The target is the regulatory protein RecX from a Thermoleophilaceae bacterium.

Target sequence: MPSPDANQRALELAYRTLSTRDRTVAEVRALLERKGVGLEAIDHAVVELTAARFLDDERFARLFTEDKRGIERWGSQRIERDLHRRGVPDHLIEAALAVTDRDDELATAMGLLSAKLPSCGSDRDRDRAWRLLVRKGYEPELAYEAVREHGRRAQPT

Starting minibinder sequence: MSYYAQEIKEILSSKFDSVDSVFDHLEAVKELVDDYKEMSEKDKKNFEENREEIENVLSKGIEVLEEDGYEKDAEELKKLLEKVKEKLKS

In silico complex, binder last:
Amino acid sequence: MPSPDANQRALELAYRTLSTRDRTVAEVRALLERKGVGLEAIDHAVVELTAARFLDDERFARLFTEDKRGIERWGSQRIERDLHRRGVPDHLIEAALAVTDRDDELATAMGLLSAKLPSCGSDRDRDRAWRLLVRKGYEPELAYEAVREHGRRAQPT
Amino acid sequence: MSYYAQEIKEILSSKFDSVDSVFDHLEAVKELVDDYKEMSEKDKKNFEENREEIENVLSKGIEVLEEDGYEKDAEELKKLLEKVKEKLKS
Repeated sequence: MPSPDANQRALELAYRTLSTRDRTVAEVRALLERKGVGLEAIDHAVVELTAARFLDDERFARLFTEDKRGIERWGSQRIERDLHRRGVPDHLIEAALAVTDRDDELATAMGLLSAKLPSCGSDRDRDRAWRLLVRKGYEPELAYEAVREHGRRAQPT
Repeated sequence: MSYYAQEIKEILSSKFDSVDSVFDHLEAVKELVDDYKEMSEKDKKNFEENREEIENVLSKGIEVLEEDGYEKDAEELKKLLEKVKEKLKS
């Protein structure tokens, strides 16, 4: 059983790091391990912070997805990759990504093209647009569809 | 402003002072390295004029990733920094 001093130190370190930004459970565990906190004190801190709602991987995944999709206009593949990197459990990632359907994701991709690459008439422009969308995490077939539709809107008939 | 010039500006503005800022721009750094030979001479000149600041930003990002325990990602970023330092012309 960890000592009360070890438990309190773990909580103080965790509160300090959480005051700077939202973090996942995995990020807090890794930070506490790097600070030399024992595993039992880390477990205690995670349980307490979760009960107090300072750690919440479901909330993290949901808000992260909303922010990256709405502000950065990231595709689902990149959002998924980054949530995995931060240690969010797969089922929470799947739940967060399930909120947006394909038509909404297509519209977001086209909005990104309009903002970053408004001209899309040449094969070179279309290749650049497609590569941008794939880098931003859009599935390649959806990215192709977005580039094609963006070009049609730039040259309405 | 060209596509590559926009990406360089965004990387430099991020300063890589947080894990989020590093992950937000890591793919853009990779693209600059991979695409250098395809850049126009104007874009290559702009990259070269900013090379030292790009290197400094990447070095800061490595430090930030290591402090937060992202060792594998820090190693990936170190490799990108070495490619930036070695000049990308073949």

All structures and mutational effects described here come from computation, and none has been measured experimentally.

## Mutant 1: F23I/D24N

In the binder's second helix, F23 rests against target R85, while D24 forms a salt bridge with target K68 and lies beside E72 and W74. Both make backbone hydrogen bonds with target R78. Predicted affinity falls sharply relative to the starting design, which remains the current lead. No reliable binding mode emerges. Branched isoleucine may be a poor substitute for a flat ring against arginine, although this mutant cannot separate the two mutations.

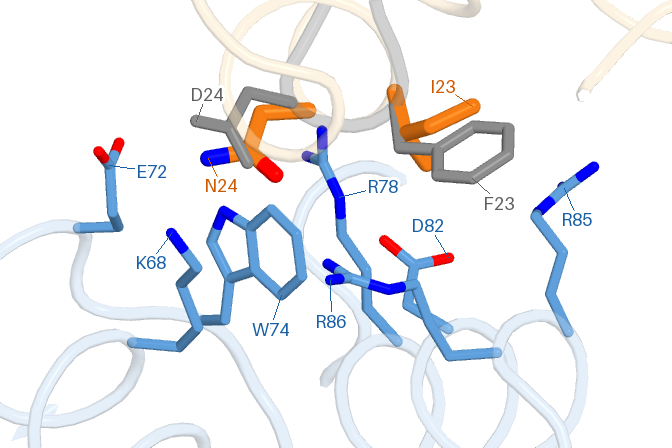
F23I/D24N near target K68, E72, R78 and R85, with old side chains in gray, new ones in orange and target residues in blue. Here and below, any dashes link polar atoms that lie close in one sampled model; the description keeps to bonds found in a majority of the models.

## Mutant 2: F23Y/D35I

Here F23, the partner of target R85, gains a hydroxyl, and D35 loses the carboxylate that pairs with target R131. The combination is computed to be strongly unfavorable, and its placement on RecX is uncertain. A poorly accommodated hydroxyl, the missing salt bridge or both could be responsible.

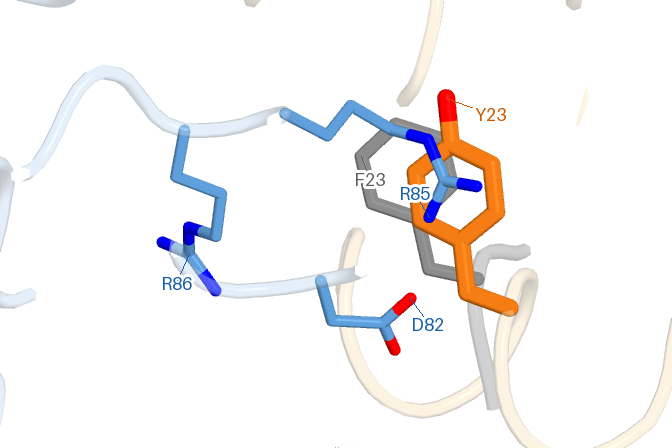
F23Y beside target D82, R85 and R86.

## Mutant 3: E10L

E10, in the binder's first helix, forms a salt bridge with target K116. With leucine in its place, predicted affinity is essentially unchanged, and the mutation is not kept. L10 finds no lasting partner, and the links from binder Y3 and E7 to target R135, and from F23 to target R78, also disappear. The E10 salt bridge seems dispensable, though the contacts do not explain why these losses cost so little.

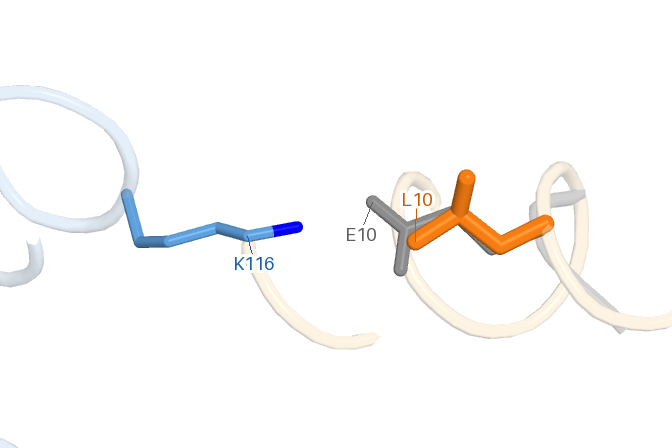
E10L beside target K116.

## Mutant 4: E31D/E67D/G69D/Y70F

Binder E31, in the second helix, pairs with target R131 and R135, and E67, in the third, makes a backbone hydrogen bond with target R34. In the following loop, G69 grazes R34, while Y70 leans on target E27 and R85 and hydrogen-bonds to the former. This mutant is expected to be a much weaker binder and has no well-defined pose. Shorter acids, lost glycine flexibility and the missing hydroxyl are all plausible causes.

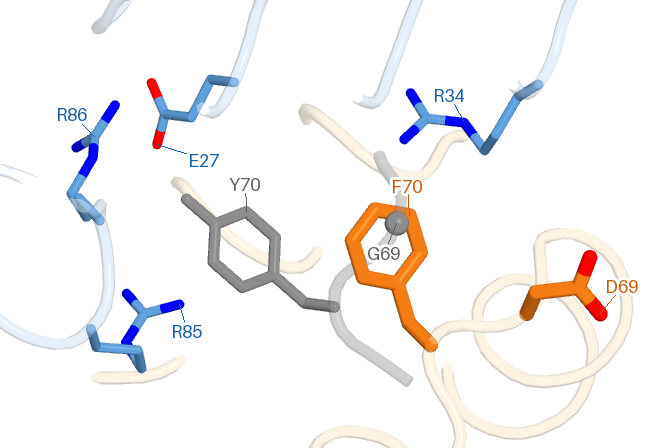
G69D and Y70F with target E27, R34, R85 and R86.

## Mutant 5: E10W/E67F

Aromatic residues replace E10, which pairs with target K116, and E67, which has the backbone hydrogen bond with target R34. Predicted affinity falls steeply, and the complex cannot be modelled with confidence. Since leucine is tolerated at position 10, losing that charge is an unlikely explanation by itself. Tryptophan's bulk or the change at 67 may matter more.

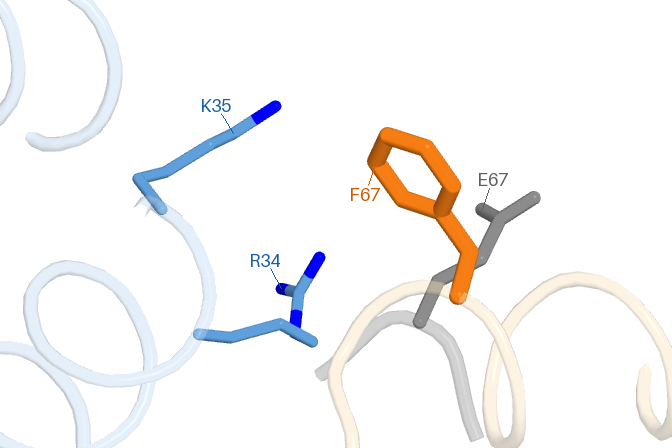
E67F near target R34 and K35.

## Mutant 6: Q6D/F23Y/E67D/G69D

Binder Q6, in the first helix, only brushes target K116. F23 lies against target R85, and E67 and G69 adjoin target R34. Changing all four is computed to be highly unfavorable and leaves the binding mode unresolved. The added negative charge might seem suited to these basic partners, so the result suggests that local shape matters as well as net charge.

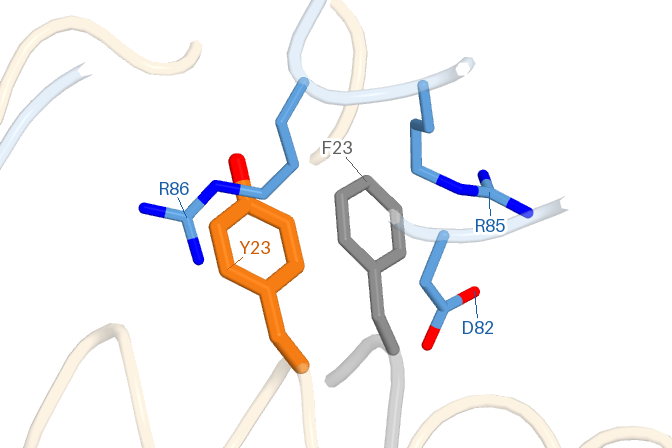
F23Y with target D82, R85 and R86.

## Mutant 7: E10R/E31V

Both binder glutamates form salt bridges, E10 with target K116 and E31 with target R131 and R135. The mutant is expected to be a weaker binder than the current lead. It has no dependable pose, but a likely reading is that arginine brings like charge toward K116 while valine gives up the attraction to the target's arginines.

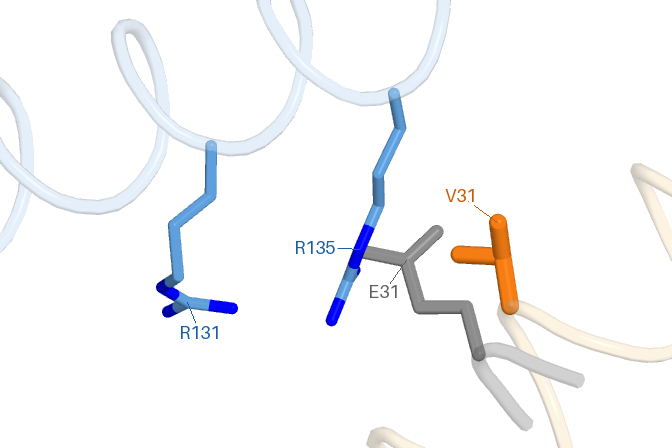
E31V beside target R131 and R135.

## Mutant 8: E7R

E7, in the binder's first helix, bridges target K116 and R135. When its charge is reversed, predicted affinity falls a long way, and no convincing complex forms in the model. The effect belongs to this single mutation, which probably turns attraction to those basic residues into repulsion.

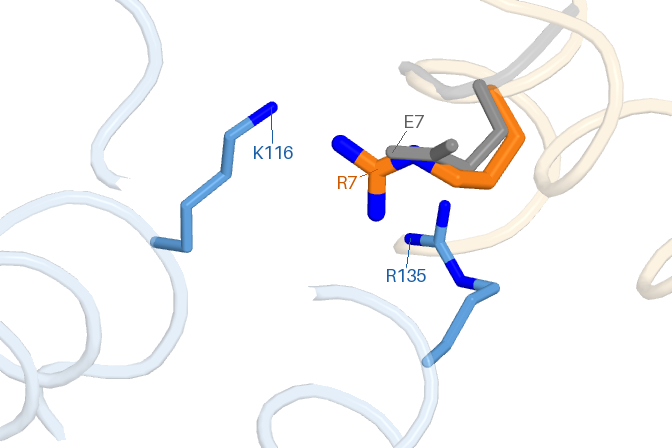
E7R laid onto the earlier design's pose, with target K116 and R135.

## Mutant 9: V19I/D68E

V19, in the binder's second helix, lightly contacts target R21 and R86, and D68, in the third, forms salt bridges with target R21 and R23. The pair of mutations is computed to be favorable, and this mutant becomes the current lead. E68 keeps the same salt bridges, while I19 retains its glancing contacts and also reaches target E27. The extra carbon in either side chain may improve the fit without altering the chemistry.

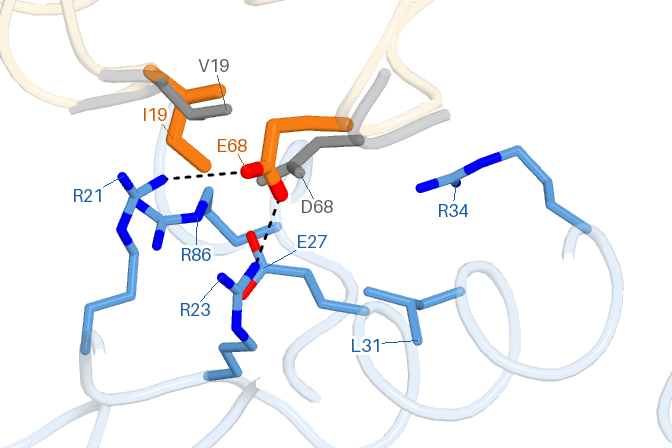
V19I/D68E among target R21, R23, E27 and R86.

## Mutant 10: A28D

A28, in the binder's second helix, has no consistent contact with RecX. With aspartate here, predicted affinity rises, and the mutation joins the current lead. D28 forms a salt bridge with target K136. The gain probably comes from offering an acid to a basic patch without sacrificing an existing contact at this position.

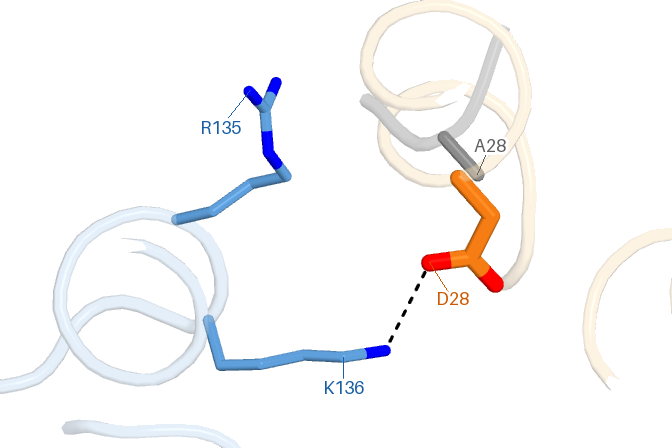
A28D near target R135 and K136.

## Mutant 11: D24N/S59K/E82K/L88V

Binder D24 pairs with target K68 but also sits close to the like charge of target E72. Binder S59, in the third helix, and E82 and L88, in the fourth, have no regular partners on RecX. The mutant is expected to be a stronger binder, and all four mutations are carried forward.

N24 hydrogen-bonds to K68, settles against E72 and retains the backbone hydrogen bond with target R78. A neutral amide plausibly relieves repulsion while preserving a polar contact, though the other mutations may contribute. This also makes F23I the likelier cause of the loss in mutant 1.

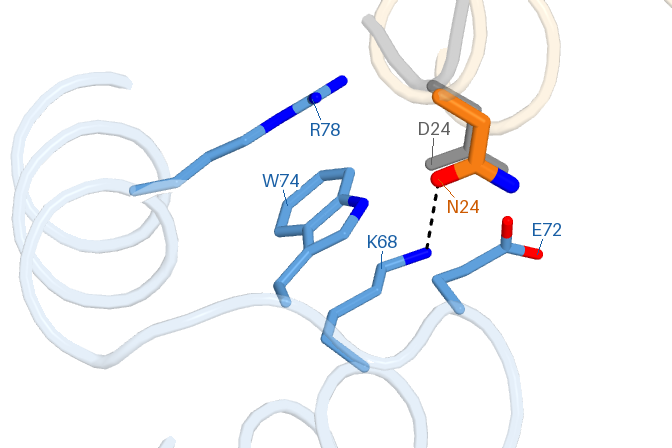
D24N with target K68, E72, W74 and R78.

## Mutant 12: E63K/K79E

These opposite charge reversals affect the binder's third and fourth helices, at positions that do not engage the target. Predicted affinity holds about level, and the current lead is retained. Neither new residue gains a contact, and net charge is conserved, which may explain the indifference.

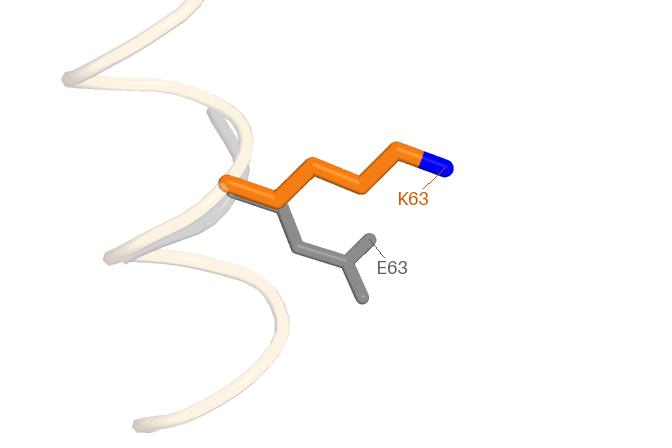
E63K, with no target residue near enough to be drawn.

## Mutant 13: Y4F/E7L/F23K/Y70F

In the current lead, first-helix Y4 skims target R128, and E7 pairs with target K116. F23 and Y70 both lie against target R85, and Y70 hydrogen-bonds to target E27 and R86. Together the mutations are computed to be very unfavorable, with no trustworthy pose. They remove a carboxylate and hydroxyl groups and put lysine beside arginine, so several penalties may be combined.

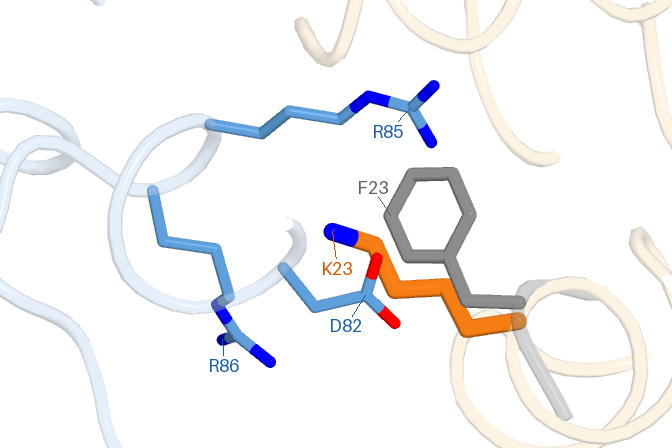
F23K beside target D82, R85 and R86.

## Mutant 14: I11V/S13A/K37E/K60N

These positions span the binder's first three helices, and none makes sustained contact with RecX. The set is computed to be roughly neutral and is not adopted. The new residues also stay clear of the target. Binder E27 loses its contact with target R135, apparently at little cost.

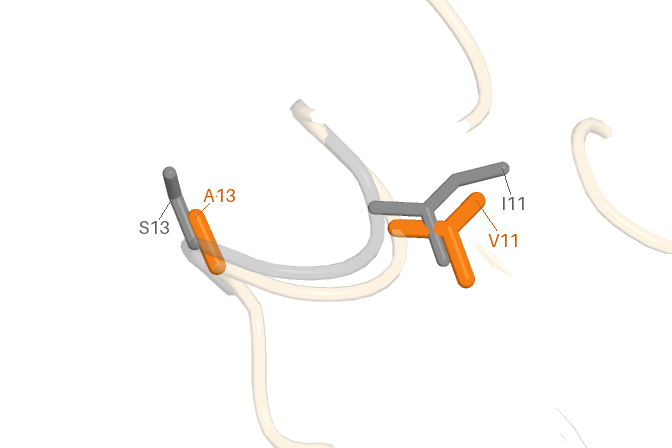
I11V and S13A, with no target residue within drawing range.

## Mutant 15: F23R

Binder F23, whose ring lies against target R85, is now changed alone. The mutant is expected to be a far weaker binder than the current lead. The new arginine keeps the backbone hydrogen bond with target R78 but brings positive charge close to target R85 and R86, and binder Y70 loses its packing against R85. Repulsion and the loss of aromatic packing probably act together.

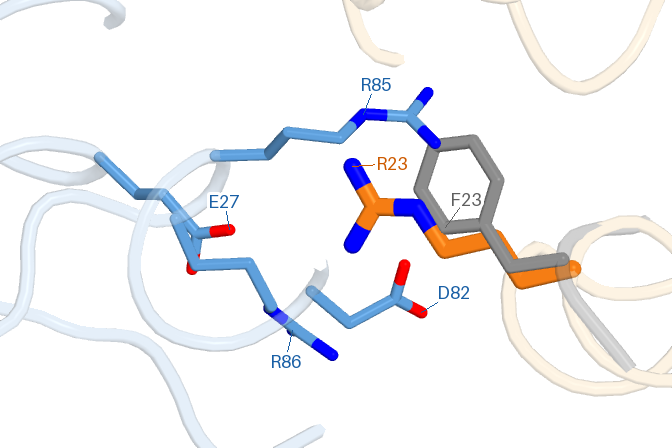
F23R among target E27, D82, R85 and R86.

## The final design and what RecX favors

The best design overall is mutant 11, which carries V19I/D24N/A28D/S59K/D68E/E82K/L88V. Its interface is modelled with confidence, and its predicted affinity is far above that of the starting design.

Final sequence: MSYYAQEIKEILSSKFDSIDSVFNHLEDVKELVDDYKEMSEKDKKNFEENREEIENVLKKGIEVLEEEGYEKDAEELKKLLKKVKEKVKS

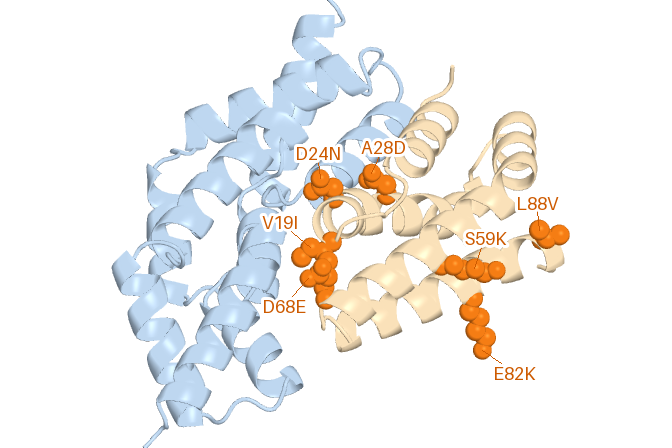
The final complex, with the target in pale blue, the binder in pale orange and side chains that differ from the start as orange spheres.

The predictions favor a binder that meets this basic surface with well-placed acids. In the final model, binder E7 and E10 pair with target K116, D20 with R86, D35 and E38 with R131, and E68 with R21 and R23. Binder E31 pairs with target R135, as does D28, whose earlier partner is K136. The acids are not equally needed: position 10 tolerates leucine, and position 24, between target K68 and E72, appears to suit a neutral amide.

Aromatic and aliphatic side chains supply the packing. Binder Y3 lies against target K116, L117, R128 and L132, and I19 against target R21 and R86. Binder F23 and Y70 meet target R85, which also pairs with binder D73. Every mutant that replaces F23 or removes the Y70 hydroxyl is predicted to bind much more weakly, although only F23R is tested alone.

The predictions therefore favor keeping these two aromatic residues, making conservative extensions at 19 and 68, and adding an acid at 28. They disfavor positive charge at binder positions 7 and 23, and show little gain from changes made only outside the interface.